Interviewer: Which surface of the target does this binder cover?

Designer: A mostly helical patch, with adjoining loops and a bit of strand, on a MarR family transcriptional regulator from Natronoarchaeaceae. The binder is a nanobody. All structures and binding effects here are model predictions, so experiments might show something different.

Interviewer: The target sequence is: MQDDRIALGLDLLRSLEHDELSVADAVDRLETVSTHPAVTREILDTAEKRGIIERKDGIIRPKHSEFVSYESQVVQKDGEFECQRCGAGLSTGHFIKYDAGELGPFGSSCIRKVTGRD

The starting nanobody is: QVQLQESGGGLVQAGGSLRLSCAASGTTISDFPLGWYRQAPGKEREFVATIGLRGRADYADSVKGRFTISRDNAKNTVYLQMNSLKPEDTAVYYCAVDDLSYPSDDEGYRYWGQGTQVTVSS

Predicted starting complex, target first:
Amino acid sequence: MQDDRIALGLDLLRSLEHDELSVADAVDRLETVSTHPAVTREILDTAEKRGIIERKDGIIRPKHSEFVSYESQVVQKDGEFECQRCGAGLSTGHFIKYDAGELGPFGSSCIRKVTGRD
Amino acid sequence: QVQLQESGGGLVQAGGSLRLSCAASGTTISDFPLGWYRQAPGKEREFVATIGLRGRADYADSVKGRFTISRDNAKNTVYLQMNSLKPEDTAVYYCAVDDLSYPSDDEGYRYWGQGTQVTVSS
């Protein structure tokens, strides 16, 4: 269960399109994977050990380019949702399908922020 | 340098409440996860609560439903509201700031306060 959250967080980090982002911004995205701050720390530590990110002077640099294909990896579902990032009410939720699992729902602007396509 | 100062501890009867404060200086806490830990005599320091950047919190099972962690970034302060206190909550309570620029096995990843004593009489 915790391993599923770790694997999902690593997939998110592998998919980031940012050239670089602050540690705070990386944590913002990783909080969509887990509500437990200790899990966020483990994701970052593991990602750094595995070379998925570099972490220096408060800056995270993604080292993988496994970007999300919106056509094939993003599923839209109609319903009543709350955005996993910002908490806003949604009538359409966007879900990202990673190898480790599904992440979401997101509103259209939040999914771009999470992936770095903003 | 980063300094953390806890306050608000004291003696309280079982069933009572206390609010702990932890004021930070030398850093801006808005970018960091924050936590409370405690250490009872003869025991190891244990996790109590943490709060993330967006205010999502995690708690030890022993305090869930009774304790609430919060942060006030404008005052550079983290709080622990402790309700329905029990004698087993007696401990020195410490706040901590985690700098996620460092891995958790690095000496610089966490800063600790000096602690504040909480004593709950039966």
């Amino acid at each position: 269960m915790q391993d599923d959250r770790i694997a999902l967080g690593l997939d998110l980090l592998r998919s980031l399109e940012h050239d670089e982002l602050s540690v705070a911004d990386a944590v913002d995205r990783l909080e969509t994977v887990s509500t437990h701050p200790a899990v966020t720390r483990e994701i970052l530590d593991t990602a750094e050990k595995r070379g998925i990110i570099e972490r220096k002077d408060g800056i995270i640099r993604p080292k993988h380019s496994e970007f999300v294909s919106y056509e094939s990896q993003v599923v839209q579902k109609d319903g009543e949702f709350e955005c996993q990032r910002c908490g806003a009410g949604l009538s359409t939720g966007h879900f990202i399908k990673y190898d480790a699992g599904e992440l979401g729902p997101f509103g259209s602007s939040c999914i771009r922020k999470v992936t770095g396509r903003d | 340098q980063v300094q953390l100062q806890e306050s608000g501890g004291g003696l309280v009867q079982a069933g009572g409440s206390l609010r702990l404060s932890c004021a930070a200086s030398g850093t801006t806490i808005s970018d960091f996860p924050l936590g409370w830990y405690r250490q009872a005599p003869g025991k190891e320091r244990e996790f109590v609560a943490t709060i993330g950047l967006r205010g999502r919190a995690d708690y030890a099972d022993s305090v869930k439903g009774r304790f609430t962690i919060s942060r006030d970034n404008a005052k550079n302060t983290v709080y622990l509201q402790m309700n329905s206190l029990k004698p087993e909550d007696t401990a020195v309570y410490y706040c901590a700031v985690d700098d996620l620029s460092y891995p958790s096995d690095d000496e610089g990843y966490r800063y600790w306060g000096q602690g504040t004593q909480v004593t709950v009489s039966s």

Numbering runs sequentially along each chain, without an antibody scheme. Every replacement is in the binder and is judged against the current lead, the best design so far.

The first step is S104G. This CDR3 serine rests against target R41 and hydrogen-bonds to target D45. Should we expect the binder to improve?

Designer: No, expect no meaningful change. Glycine keeps the backbone hydrogen bond to D45, which suggests the serine side chain adds little. The starting design remains the current lead.

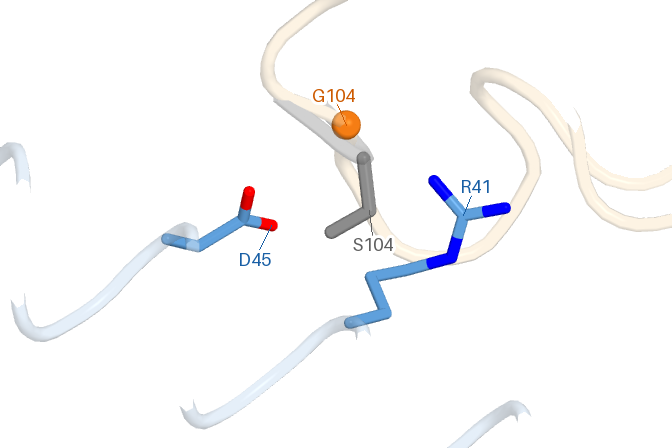
S104G beside target R41 and D45, with the old side chain in gray, the new in orange and target residues in blue. Dashes in these pictures mark polar contacts in a single prediction; only those that persist from model to model count as bonds in the text.

Interviewer: In CDR2, R54 forms a salt bridge with target D28 and lies against target R85, despite their like charges. With R54E, would binding get stronger?

Designer: No, it is predicted to weaken sharply, and no reliable binding pose emerges. An acid facing D28 probably turns attraction into repulsion. R54 stays.

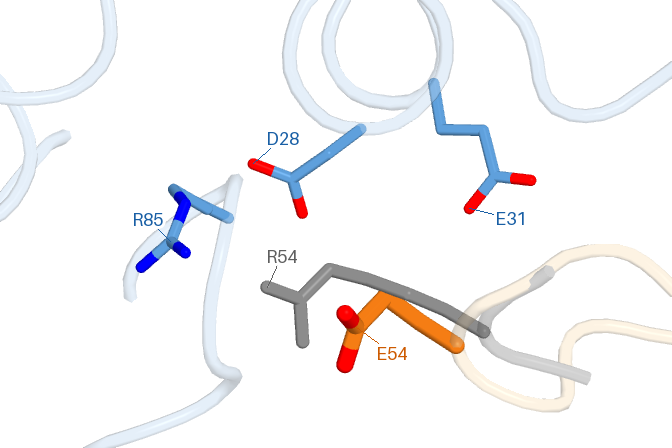
R54E with target D28, E31 and R85.

Interviewer: D98 in CDR3 makes a salt bridge with target R41. Could D98E boost affinity?

Designer: Yes, the prediction is stronger binding. Glutamate keeps the bridge and also touches target P37. Binder P33, F47 and L100 gain contacts with target V27, H36 and T40, respectively. The extra methylene may let the charges pair while the surfaces settle closer. This becomes the current lead.

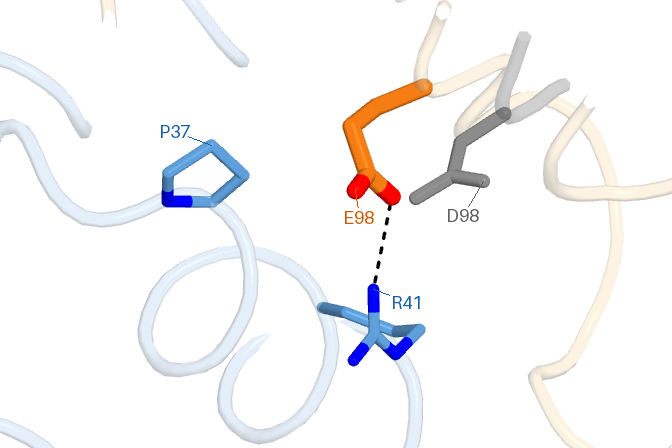
D98E with target P37 and R41.

Interviewer: In CDR2, G52 grazes target E31, and L53 sits against target A24, V27 and E31. Binder R56 touches target T35 and bonds to the backbones of target E31 and Q84. Does G52Y+L53Y+R56M damage the interface?

Designer: Yes, predicted binding suffers badly, with no dependable pose. The tyrosines may crowd the target helix, though the blame can't be pinned on one replacement. None is kept.

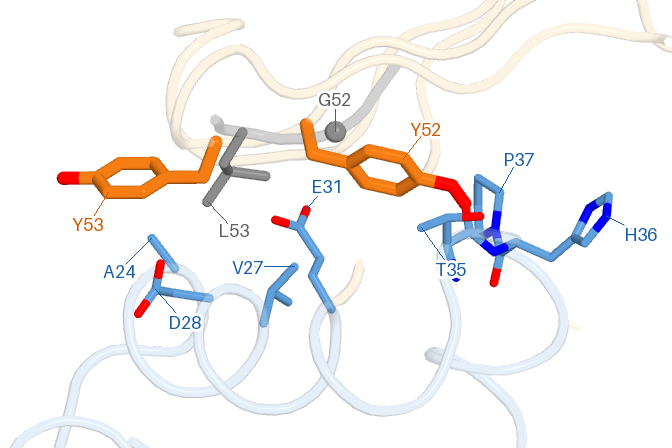
L53Y and G52Y with target residues including A24, V27, E31 and T35.

Interviewer: Besides those contacts, binder L53 has a backbone hydrogen bond to target E31. If we introduce L53W alone, should we expect improvement?

Designer: No, expect a steep decline. The binder can't be placed with confidence, perhaps because tryptophan is too bulky for the space leucine fills. Leucine stays.

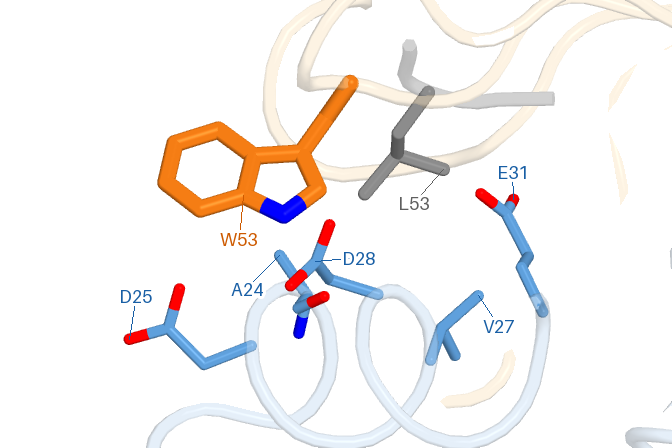
L53W with target A24, D25, V27, D28 and E31.

Interviewer: Binder G52 only brushes target E31. Would G52L strengthen binding?

Designer: No, it is expected to weaken instead. Leucine presses on target E31 and T35, and binder R54 gains packing on target D28. But binder T50 loses its packing on target P37, as does binder Y109 on target R41. Added bulk here may lever other parts of the interface apart, so glycine stays.

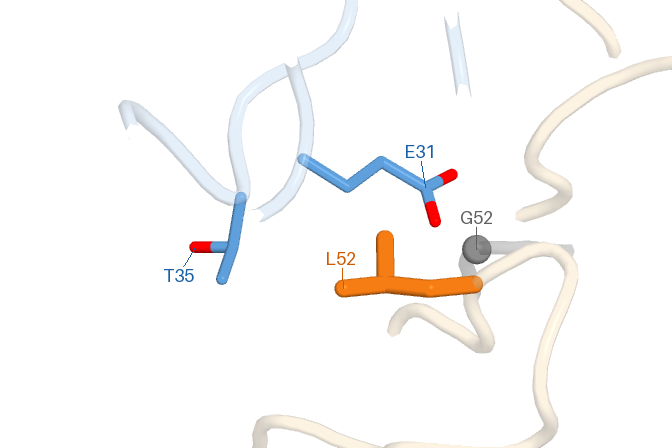
G52L with target E31 and T35.

Interviewer: Could L53A, trimming the side chain that covers target A24, V27 and E31, raise affinity?

Designer: No, computed binding falls a long way. The backbone bond to E31 survives, but the position's packing disappears. Binder E98 also loses target P37, although binder R54 gains packing on target D28. Leucine's nonpolar bulk seems to matter in its own right, and it is retained.

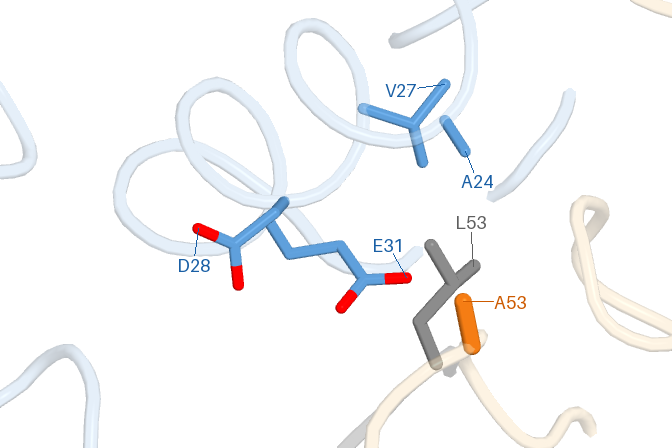
L53A with target A24, V27, D28 and E31.

Interviewer: D58 in CDR2 scarcely reaches target T35 and H36. Does D58N harm the interface?

Designer: No, binding is predicted to benefit. Asparagine hydrogen-bonds to the backbone and side chain of T35, and both bonds to and rests on H36. Its amide can donate hydrogen bonds, which aspartate's carboxylate cannot, and that plausibly suits this loop. Binder L53 gains packing on target D28 and binder D99 a backbone bond to target R41, while binder F47 loses H36. N58 joins E98 in the current lead.

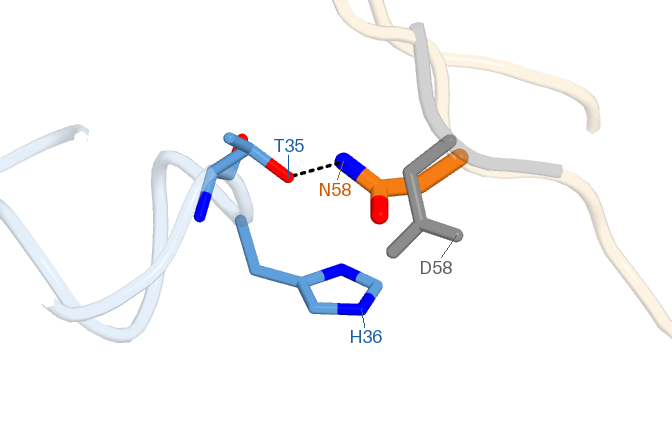
D58N with target T35 and H36.

Interviewer: D105 in CDR3 has no lasting contact with the target. Should we expect D105N to help?

Designer: No, expect a decline. Asparagine makes no lasting contact either, and binder R54 gains a bond to the backbone of target R85. The contacts don't explain the loss. D105 stays.

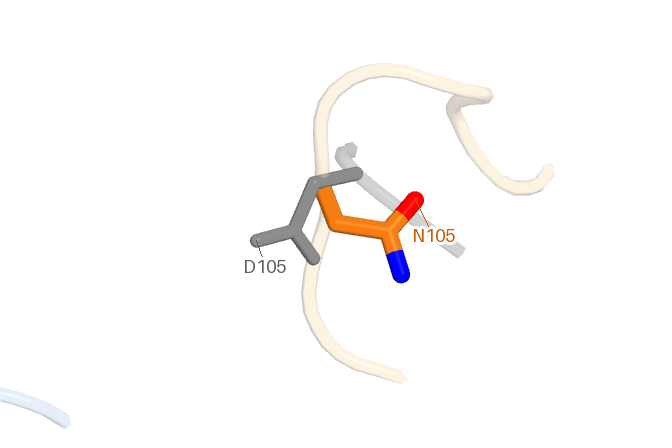
D105N, with no target residue near enough to be drawn.

Interviewer: If the binder carried R54I, replacing the arginine that pairs with target D28 and leans on target R85, would it bind more tightly?

Designer: No, modelled binding is far weaker. Isoleucine still touches R85, but the salt bridge is gone. Binder L53 also loses D28, and binder N58 its bond to the backbone of target T35. Together with R54E, this suggests the bridge is worth more than relief from the nearby positive charge. Arginine stays.

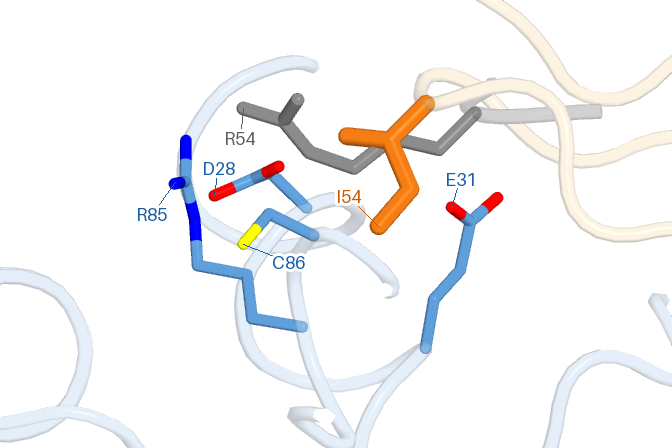
R54I with target D28, E31, R85 and C86.

Interviewer: Binder F32, in CDR1, has no stable target contact. Binder R56 touches target T35 and bonds to the backbone of target Q84, while binder P103 skims target R41, D45 and R55. Could F32Y+R56G+P103K boost affinity?

Designer: Yes, a gain is predicted, and all three enter the current lead. Yet Y32 makes no stable contact, G56 only grazes T35, and K103 skims the same residues as proline plus target E48. These contacts don't account for the gain, and no single replacement can take the credit.

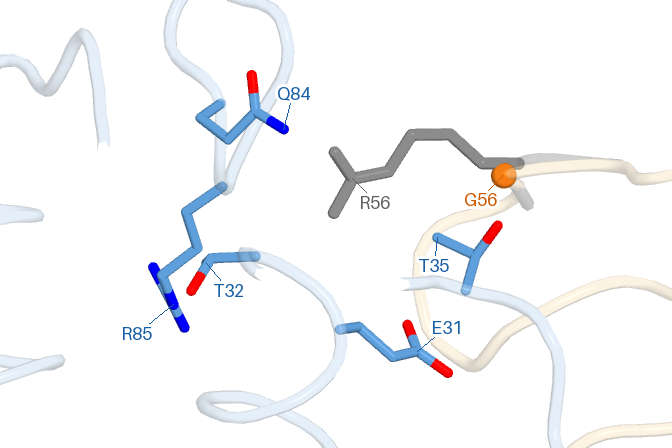
R56G with target E31, T32, T35, Q84 and R85.

Interviewer: Binder L53 now covers target V27, D28 and E31, binder R54 pairs with D28, and binder N58 engages target T35 and H36. Does L53T+R54S+N58Y hurt the interface?

Designer: Yes, predicted binding suffers severely, and there is no trustworthy pose. Removing the leucine, the positive charge and the amide together probably strips CDR2 of its hold. The current lead stands.

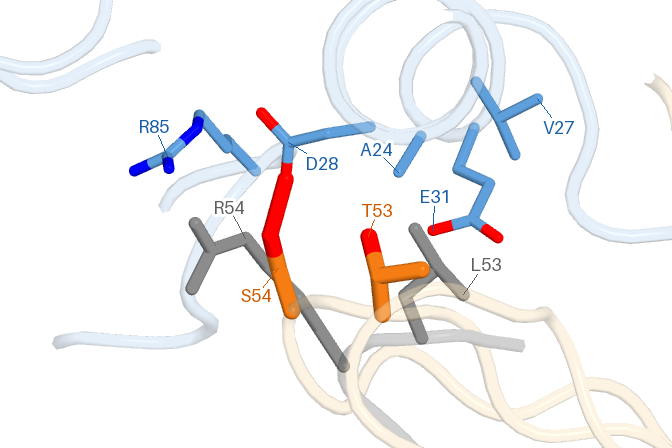
L53T and R54S with target A24, V27, D28, E31 and R85.

Interviewer: S101 in CDR3 lightly touches target V23, R55 and G58. Should S101G improve the binder?

Designer: No, expect about the same binding. Glycine still brushes V23 and R55, and binder R54 gains a bond to the backbone of target R85. The serine hydroxyl appears dispensable, but the replacement isn't carried forward.

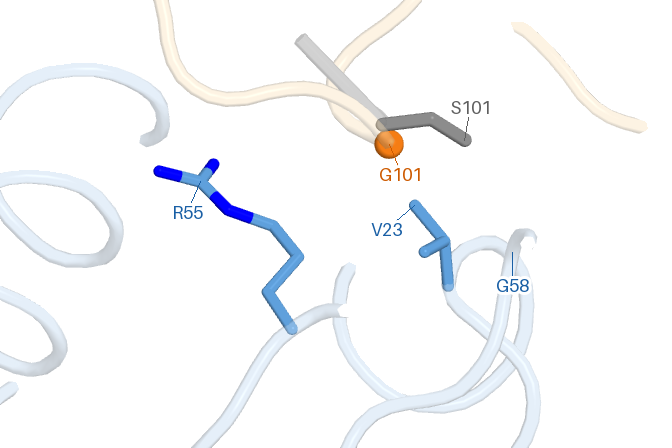
S101G with target V23, R55 and G58.

Interviewer: Binder E98 rests on target P37 and pairs with target R41. Would going back with E98D make binding stronger?

Designer: No, it is predicted to weaken. Aspartate keeps the bridge but loses P37. Binder P33 loses target V27, binder D99 loses its backbone bond to R41, and binder R110 now brings its positive charge close to R41. This again suggests that glutamate's reach matters, so it stays.

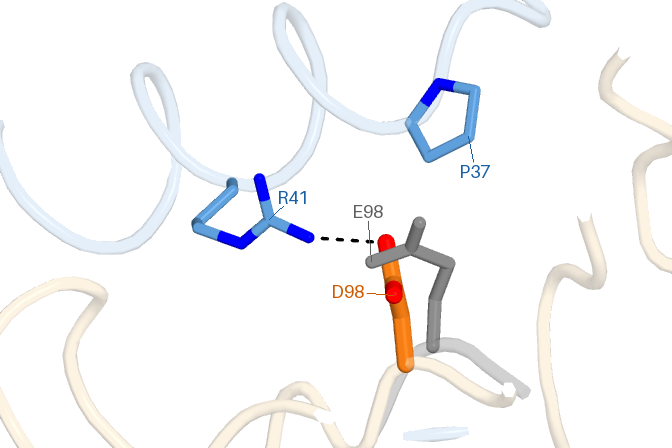
E98D with target P37 and R41.

Interviewer: Binder D105 still has no persistent target contact. Could D105N raise the affinity of the current lead?

Designer: No, computed binding stays level, and it isn't adopted. Asparagine again finds no steady partner. Its earlier cost may depend on the surrounding sequence, but neither setting shows a benefit.

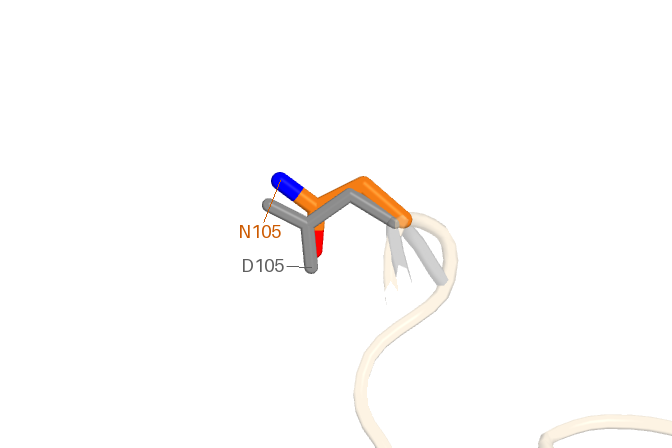
D105N, with no target residue within drawing range.

Interviewer: Binder T50 sits on target P37, binder L53 on target V27, D28 and E31, and the backbone of binder D99 bonds to target R41. Does T50Y+L53V+D99E damage the interface?

Designer: Yes, a large loss is predicted, with no convincing pose. Valine may be too short, or tyrosine too large beside P37, but this step can't separate the three effects. All are dropped.

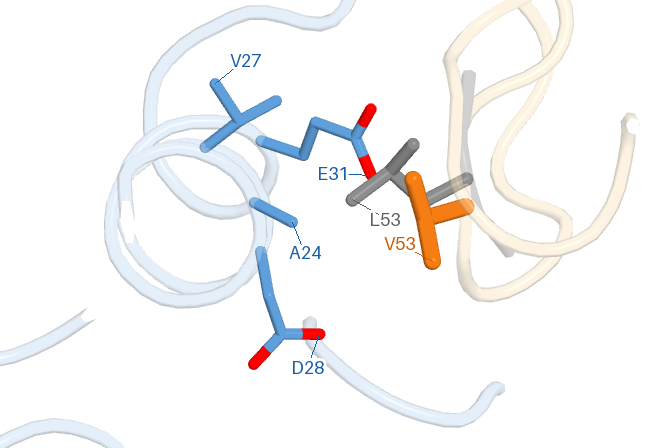
L53V with target A24, V27, D28 and E31.

Interviewer: Binder K103 makes glancing contact with target R41, D45, E48 and R55. If we introduce K103P, should we expect improvement?

Designer: No, expect little difference. Proline grazes D45 and R55, and binder P33 loses its packing on target V27. Lysine stays, although the earlier combined gain probably owes more to F32Y, R56G or both.

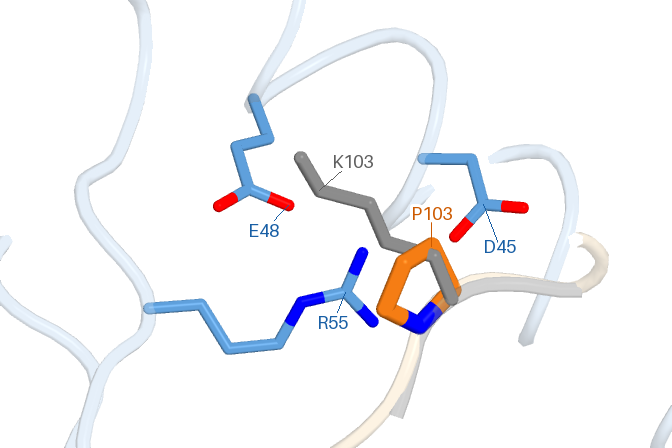
K103P with target D45, E48 and R55.

Interviewer: Binder N58 bonds to target T35 and rests on target H36, binder E98 meets target P37 and R41, and binder K103 has those glancing contacts. Would N58S+E98D+K103P strengthen binding?

Designer: No, it is predicted to weaken greatly. S58 keeps a bond to T35 but loses that residue's backbone and H36. D98 keeps only the salt bridge, and P103 brushes target D45 and R55. Binder L53 loses target D28, binder D99 loses its bond to R41, and binder R110 nears R41. E98D alone is unfavorable and K103P about neutral, so N58S plausibly adds to the loss. The current lead stands.

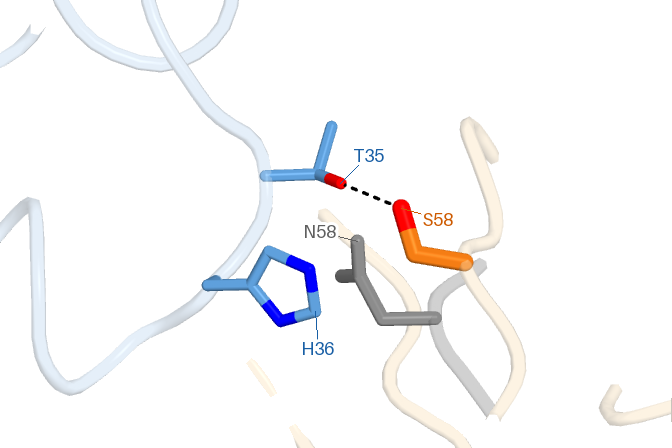
N58S with target T35 and H36.

Interviewer: Which design comes out best overall?

Designer: The one carrying F32Y+R56G+D58N+D98E+P103K. It is predicted to bind far better than the start, with a confidently modelled interface.

Its sequence is: QVQLQESGGGLVQAGGSLRLSCAASGTTISDYPLGWYRQAPGKEREFVATIGLRGGANYADSVKGRFTISRDNAKNTVYLQMNSLKPEDTAVYYCAVEDLSYKSDDEGYRYWGQGTQVTVSS

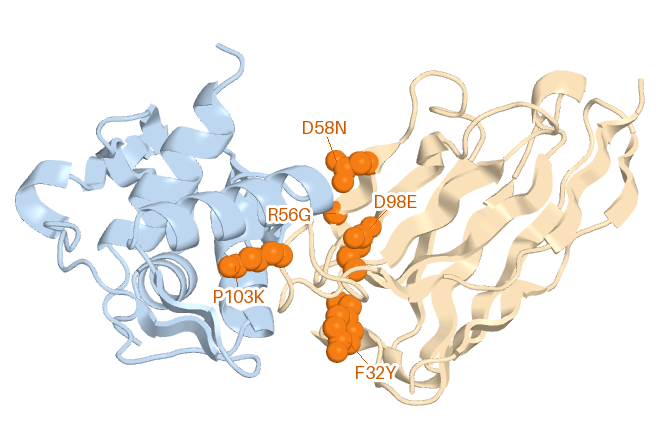
The whole final complex, with the target in pale blue, the binder in pale orange and side chains that differ from the start as orange spheres.

Interviewer: What does this target want from a binder?

Designer: In CDR2, the predictions favor a medium-sized nonpolar leucine at 53 against target V27, D28 and E31, a positive arginine at 54 for D28, and an asparagine amide at 58 for target T35 and H36. In CDR3, they favor glutamate at 98, long enough to touch target P37 while pairing with target R41. That arginine also bonds to the backbones of binder D99, Y102 and Y109. Binder L100 lies across target V27, T40, R41 and L44, though no step tests it.

Binder positions 101, 103 and 104 tolerate the replacements tried. The predictions argue against adding bulk at binder position 52, going much larger or smaller at 53, removing the positive charge at 54, or shortening the acid at 98.